# Editing a minibinder against a DUF1990 domain-containing protein

Binding along the edge of a β-sheet poses two chemical problems: backbone groups need hydrogen-bond partners, and the side chains around them need a surface of matching shape and charge. On this target, a DUF1990 domain-containing protein from Actinomycetota, the edge lies among charged, polar and nonpolar residues. All structures and binding changes described here are computed rather than measured.

Target sequence: MMHAVESEERTDAPRPVVETSVEGGRRLASAYWREVERTTRGLVRVRHAPEGPALRALGTSLIKFGPPHIQAAEHRVSCRYPIEGGLLARRPGGSITFAQDGSVLISSISGFHPRLATLPVLYAHVQARIHAVVSRRYFARLVREGAT

Starting binder: GEDYLVKITFSNGKKVTVLNYLSPKDGNRLLIDLEDEIEKLPKGAKPVEVKAYPRYDDGSLDDESKVDFTAKDDGKIDVTILKKV

Folding the sequences together gives this model.
């Protein structure tokens, strides 16, 4: 039995924190990657490359992402990274998405296949908790910086 | 590979801008999969104009590329990059 990880965090901001443009979508994602490094105190680094970012720790790629797909319209911008592999991924599949819909901030993981399939419930719980912690800190920083 | 900024106008007048990476393994074809949540496009809205521009790392755009596009039955938009305009 294979379990995909699904995790979504949302918060209401007092106002939009980025413009609804491709550049705004890049800023949403850049802020999240910086928050991963900050929250892990540099133990997880984000390597950036044209083919996509990778979360790296202990000399290895934990998760490899593909290039972002950014979409912007009048009231919504999103930046989605497909998950392409890494030590913690059983196979390619799923994505992580950062979005601003009006003034609602969204951070979601969908369809991620963890490598430790024999204990998928425990691993999914740990992964979702890490995503929730990083996302809540990321939202707080975006709101704080946008308020100034 | 290189990034493309793609501006799509739909039959109802709504506009969506996307940024997609064109991987060398995909040749000259971009498959654009729009979220349902983007602008809440009404059922039946179809793309009527697609403009594409190579986008460089500094954010600047090259001249508009000539494209063909097809709206697929599954709602995705298949864009073929032909030549710069």
């Amino acid at each position: 039995m294979m379990h995909a990880v699904e995790s979504e965090e949302r918060t209401d901001a007092p106002r939009p924190v980025v413009e609804t443009s491709v550049e705004g979508g890049r800023r949403l994602a850049s802020a999240y990657w910086r928050e991963v490094e900050r929250t892990t105190r540099g133990l997880v680094r984000v390597r950036h490359a044209p083919e996509g970012p990778a979360l790296r720790a202990l000399g290895t790629s934990l998760i490899k992402f593909g290039p972002p797909h950014i979409q912007a319209a009048e009231h919504r911008v999103s930046c989605r990274y497909p998950i392409e592999g890494g030590l913690l991924a059983r196979r390619p599949g799923g994505s992580i998405t950062f979005a601003q819909d009006g003034s609602v901030l969204i951070s979601s993981i969908s369809g991620f296949h963890p490598r430790l399939a024999t204990l998928p419930v425990l691993y999914a719980h740990v992964q979702a908790r890490i995503h929730a912690v990083v996302s809540r800190r990321y939202f707080a920083r975006l709101v704080r910086e946008g308020a100034t | 590979g290189e990034d493309y900024l793609v501006k799509i106008t739909f039959s109802n007048g709504k506009k969506v801008t996307v940024l997609n990476y064109l991987s060398p393994k995909d040749g000259n074809r971009l498959l654009i999969d729009l979220e349902d949540e983007i602008e809440k496009l009404p059922k039946g809205a179809k793309p009527v104009e697609v403009k594409a521009y190579p986008r460089y790392d500094d954010g600047s755009l090259d001249d508009e590329s000539k494209v063909d596009f097809t709206a697929k039955d599954d709602g995705k938009i298949d864009v073929t990059i032909l030549k710069k305009v």

The binder's second strand pairs with target Ile70 and Ala72, while a loop and the first helix cover target Gln71, Ala73 and Arg76. Each design is compared with the parent, the best design so far, and its edits carry forward only if it improves on that parent.

## T17Y, V18A and L19D

Together, T17Y, V18A and L19D give a large predicted loss. In the parent, binder Thr17 and Leu19 form backbone hydrogen bonds with target Ala72 and Ile70, Leu19 rests against target Val22 and Ile70, and binder Val18 touches target Gln71. The edited binder cannot be placed reliably. Aspartate plausibly suits this nonpolar patch poorly, but no edit is isolated.

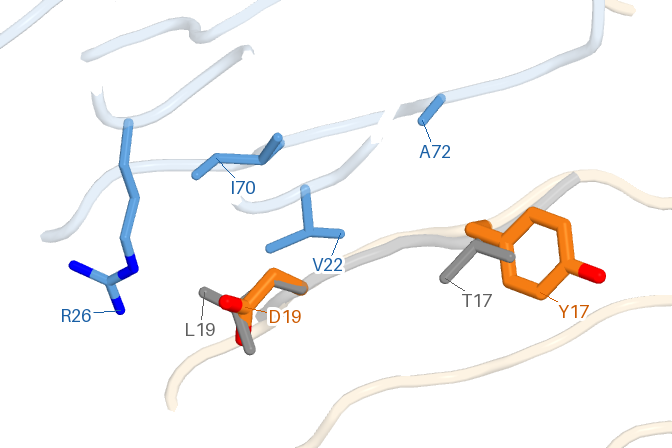
L19D and T17Y, laid onto the parent's pose, with old side chains gray, new ones orange, and target Val22, Arg26, Ile70 and Ala72 blue. Only one of the repeated predictions is pictured each time, with dashes for its possible hydrogen bonds; the description keeps to bonds found in a majority of the models.

## L34G

L34G is expected to hurt badly. The binder's loop residue Leu34 lies against target Gln71, and with glycine no dependable complex emerges. Removing the side chain probably both sacrifices packing and loosens a loop whose backbone bonds to that glutamine.

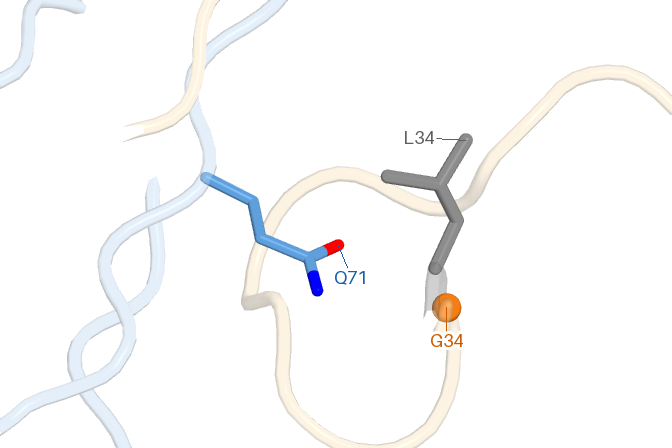
L34G, laid onto the parent's pose beside target Gln71.

## L19V

Predicted affinity decreases with L19V. The binder adopts a different pose, in which Val19 bonds to the backbone of target Ala72 instead of Ile70 and loses leucine's packing. The shorter side chain may reach target Val22 too poorly to hold this parent's strand in place.

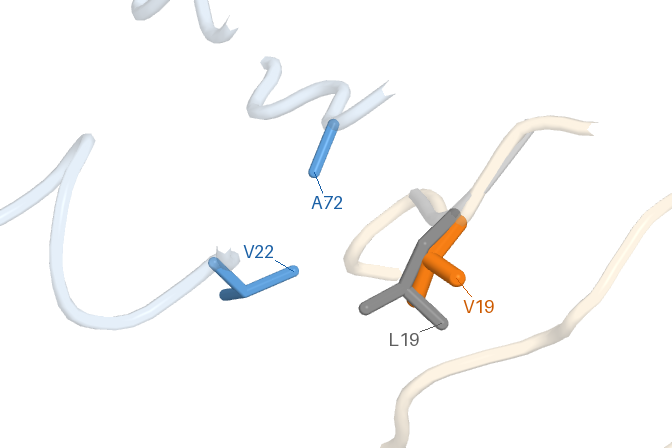
L19V near target Val22 and Ala72, with the parent laid onto the new pose.

## E39P

E39P is predicted to be very harmful. Glu39, in the binder's first helix, touches target Ala73 and Glu74 and bonds to the latter's backbone. Proline makes no lasting contact, and binder Glu35 also loses its polar links to target Gln71, Arg76 and Ser78. Rigid and lacking an amide hydrogen, proline may distort the helix and preceding loop.

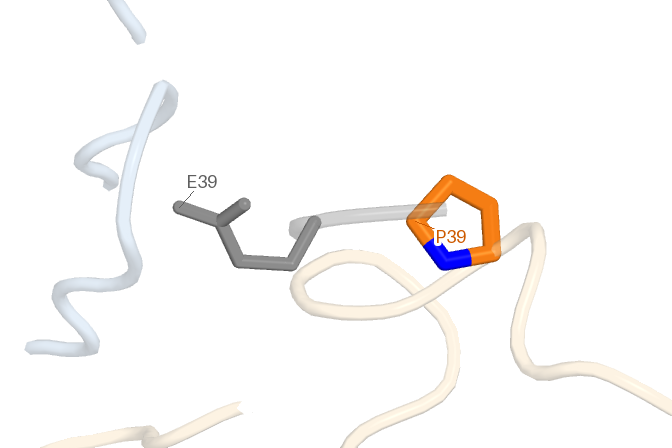
E39P, with the parent laid onto the new pose.

## D33N, L34T and E39T

A large predicted loss follows D33N, L34T and E39T. Binder Asn33 keeps the backbone bond to target Gln71, but Thr34 only grazes that residue, and Thr39 moves onto it from target Ala73 and Glu74. The pose shifts, breaking the salt bridges from binder Asp3 and Glu35 to target Arg26 and Arg76, respectively. New contacts from binder Ile38 apparently do not compensate.

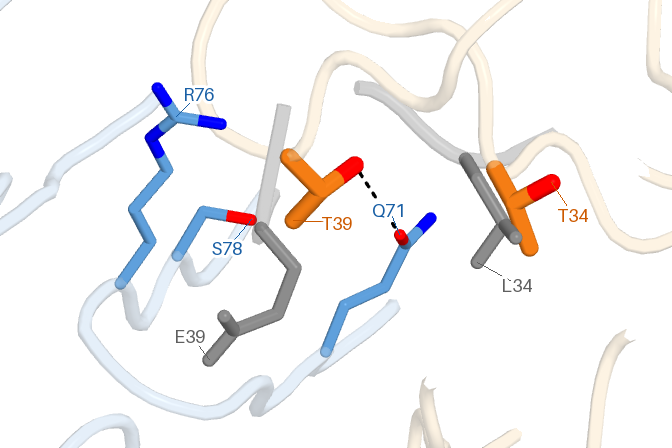
E39T and L34T near target Gln71, Arg76 and Ser78, with the parent laid onto the new pose.

## D33E

D33E is predicted to be harmless, though no improvement. This binder loop position bonds to target Gln71 through its backbone, which either residue can supply. Binder Glu39 loses its hydrogen bond to target Glu74 at no evident cost.

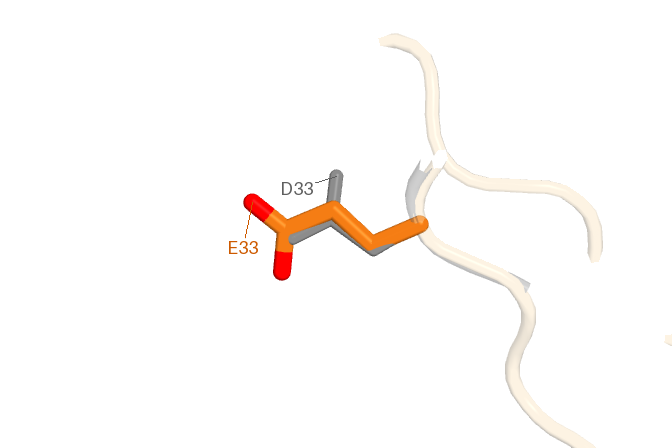
The D33E edit in close-up.

## L19D, E35H and E39Y

With L19D, E35H and E39Y, predicted affinity decreases sharply. In a shifted pose, binder Asp19 retains strand pairing and forms a salt bridge with target Arg26, while binder Tyr39 bonds to the target backbone from Arg76 to Ser78. However, binder His35 loses glutamate's links to target Gln71, Arg76 and Ser78, and binder Asp3, Leu5 and Glu37 also lose contacts. These losses seem to outweigh the new bonds.

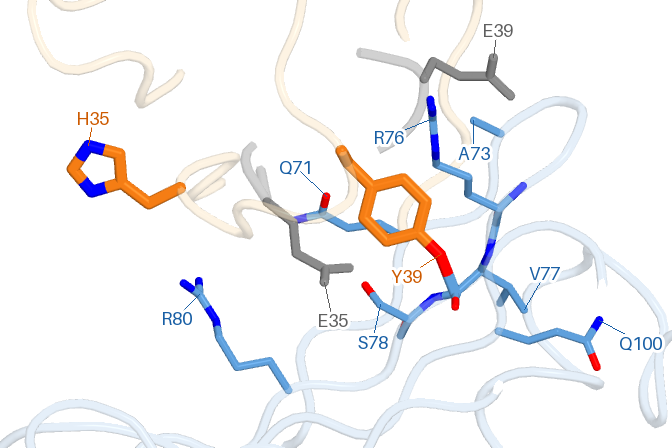
E39Y and E35H near target Gln71, Ala73, Arg76, Val77, Ser78 and Arg80, with the parent laid onto the new pose.

## L19N, I38K and E39L

Combining L19N, I38K and E39L is expected to hurt greatly, and yields no reliable pose. In the parent, binder Ile38 nestles among target Gln71, Ala72, Ala73 and Arg76. Lysine would bring positive charge beside that arginine, while asparagine would make the binder's contact with target Val22 polar. Either could contribute, and the effect of E39L cannot be separated.

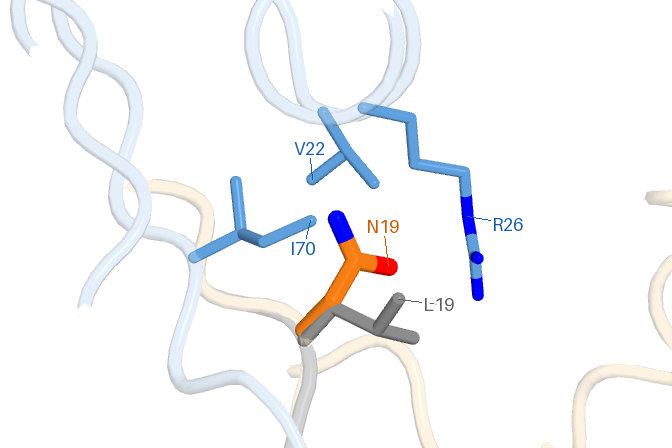
L19N, laid onto the parent's pose near target Val22, Arg26 and Ile70.

## E35D, E37P and R55L

E35D, E37P and R55L bring a large predicted loss, leaving the binder's placement uncertain. In the parent, binder Glu35 and Glu37 meet target Arg76, and binder Arg55 pairs with target Glu23. Aspartate's shorter reach, proline's constraint on the helix and leucine's lack of charge are all possible causes.

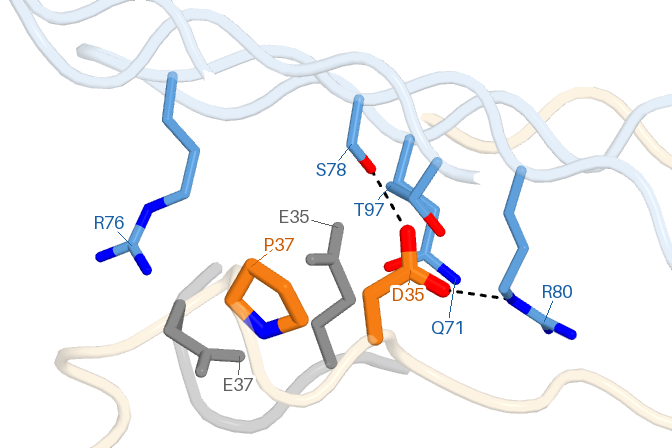
E35D and E37P with target Gln71, Arg76, Ser78, Arg80 and Thr97.

## D3F

D3F gives a predicted gain, and this design becomes the parent. On the binder's first strand, Asp3 forms a salt bridge with target Arg26, whereas Phe3 lies against target Pro67 and Pro68. Aromatic rings fit well against proline rings, and burying these surfaces is probably worth more than a charge pair that competes with water.

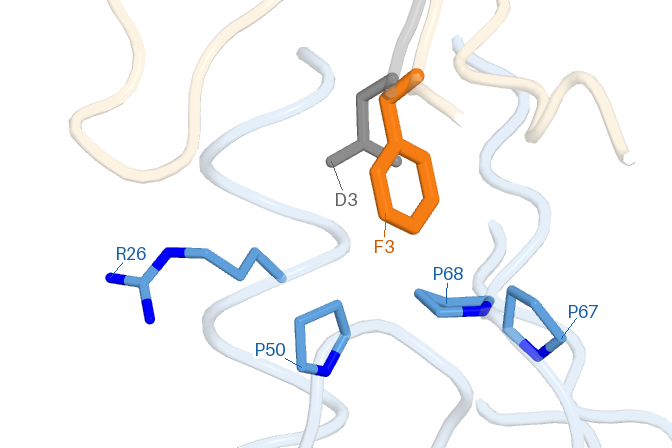
D3F with target Arg26, Pro50, Pro67 and Pro68.

## N20E, E39L and P42L

Predicted affinity increases with N20E, E39L and P42L, and all three join D3F in the parent. On the binder's second strand, Asn20 only brushes target His69, whereas the longer Glu20 lies against it and forms a hydrogen bond. Binder Leu39 and Leu42 make no persistent target contact, though leucine may stabilize their helix. Binder Phe3 and Tyr21 also reach target Pro50, and binder Lys14 pairs with target Glu74. The credit belongs to the combination.

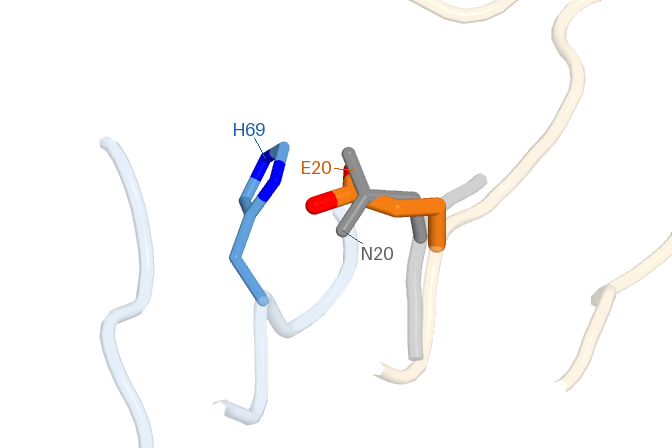
N20E beside target His69.

## L41N

L41N leaves predicted affinity essentially unchanged. The binder's helical Leu41 touches target Glu74, while asparagine has no regular partner. Binder Tyr21, Glu35 and Ile38 also shed some packing, suggesting that the interface can spare these particular contacts.

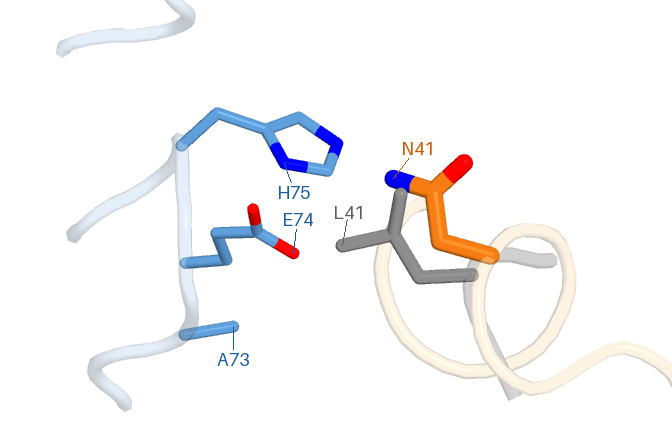
L41N with target Ala73, Glu74 and His75.

## D33E in the updated parent

Applied to the current parent, D33E is again expected to be neutral. The backbone bond to target Gln71 persists, consistent with side-chain length mattering little here.

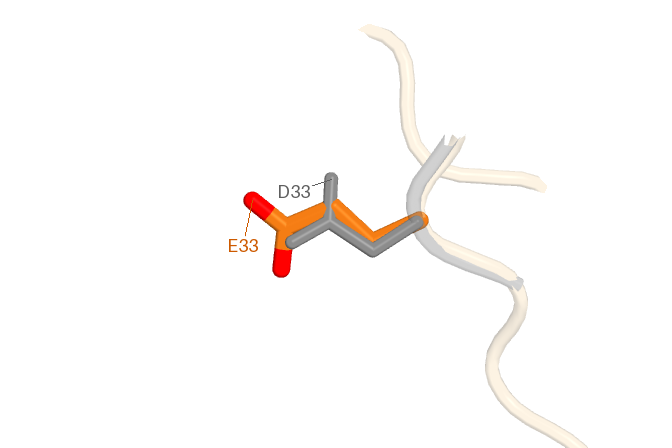
A close view of D33E.

## L19V in the updated parent

This time L19V is predicted to be harmless, without earning a place in the parent. Binder Val19 preserves both the packing against target Val22 and Ile70 and the strand pairing. Nearby, binder Thr17 replaces Leu5 against target Val22, and binder Tyr56 replaces Arg55 as the partner of target Glu23. The edits carried forward may now anchor the pose well enough to accommodate a smaller side chain.

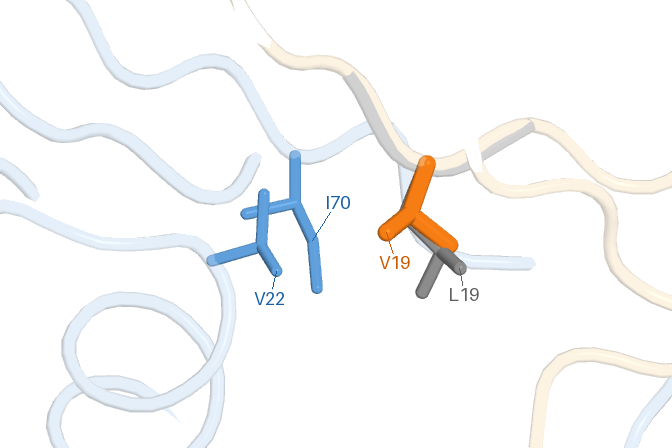
L19V with target Val22 and Ile70.

## E37T

E37T produces no appreciable predicted change. Threonine in the binder's helix still touches target Arg76 but gives up the salt bridge. That bridge may be dispensable because binder Glu35 already pairs with the same arginine.

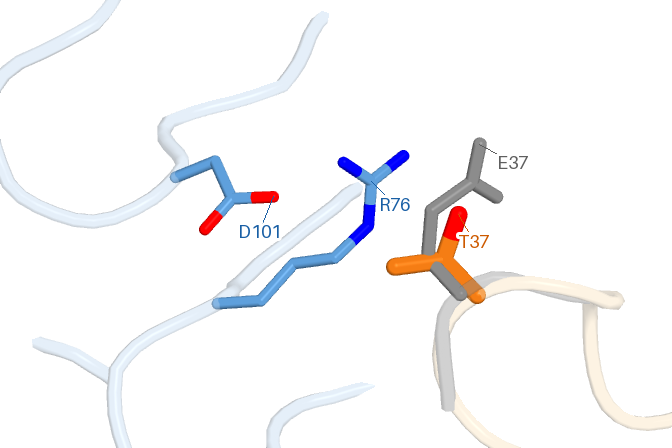
E37T with target Arg76 and Asp101.

## V18I, E35L and I38E

V18I, E35L and I38E are together predicted to be harmful. Binder Ile18 still touches target Gln71, and binder Leu35 keeps its backbone bond there but loses target Arg76 and Ser78. Binder Glu38 forms a salt bridge with that arginine, abandoning isoleucine's packing against target Gln71 and Ala73, and binder Lys14 loses its bridge to target Glu74. Relocating the acid apparently fails to replace the original arrangement.

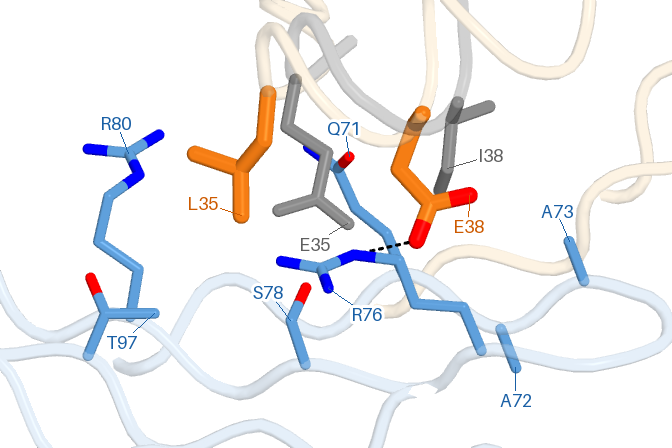
E35L and I38E with target Gln71, Ala72, Ala73, Arg76 and Ser78.

## The final design and what the target favors

The best design carries D3F, N20E, E39L and P42L, with a confidently modelled interface and a large predicted gain over the start.

Final sequence: GEFYLVKITFSNGKKVTVLEYLSPKDGNRLLIDLEDEILKLLKGAKPVEVKAYPRYDDGSLDDESKVDFTAKDDGKIDVTILKKV

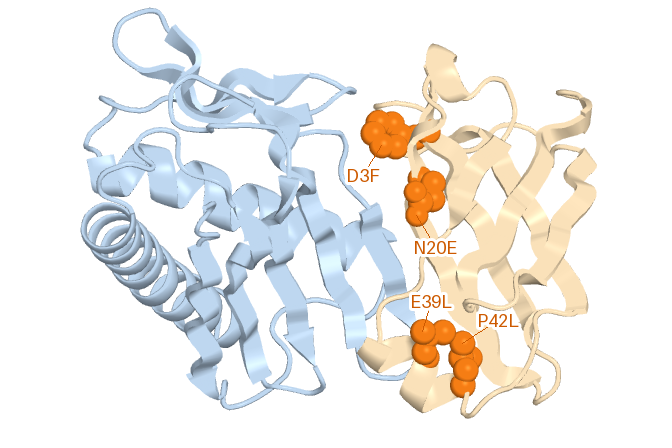
The final complex, with the target pale blue, the binder pale orange and the changed side chains as orange spheres.

The predictions favor a binder whose positions 17 and 19 pair with the backbone of target Ala72 and Ile70, with a nonpolar side chain at 19 against target Val22. Leucine serves in both parents tested, valine only in the later one. Phenylalanine at binder position 3, against the target's prolines, is the only edit predicted to help in isolation. Binder Glu20, facing target His69, is favored in company with Leu39 and Leu42.

Across the binder's loop and helix, the predictions favor Leu34 over glycine and, on evidence from combined edits, Glu35 toward target Arg76 and Ser78 and nonpolar Ile38 over target Gln71 and Ala73. Binder positions 33, 37 and 41 tolerate the single edits tried. Glycine at 34 and proline at 39 are strongly disfavored, as is every tested combination that places a polar residue at 19.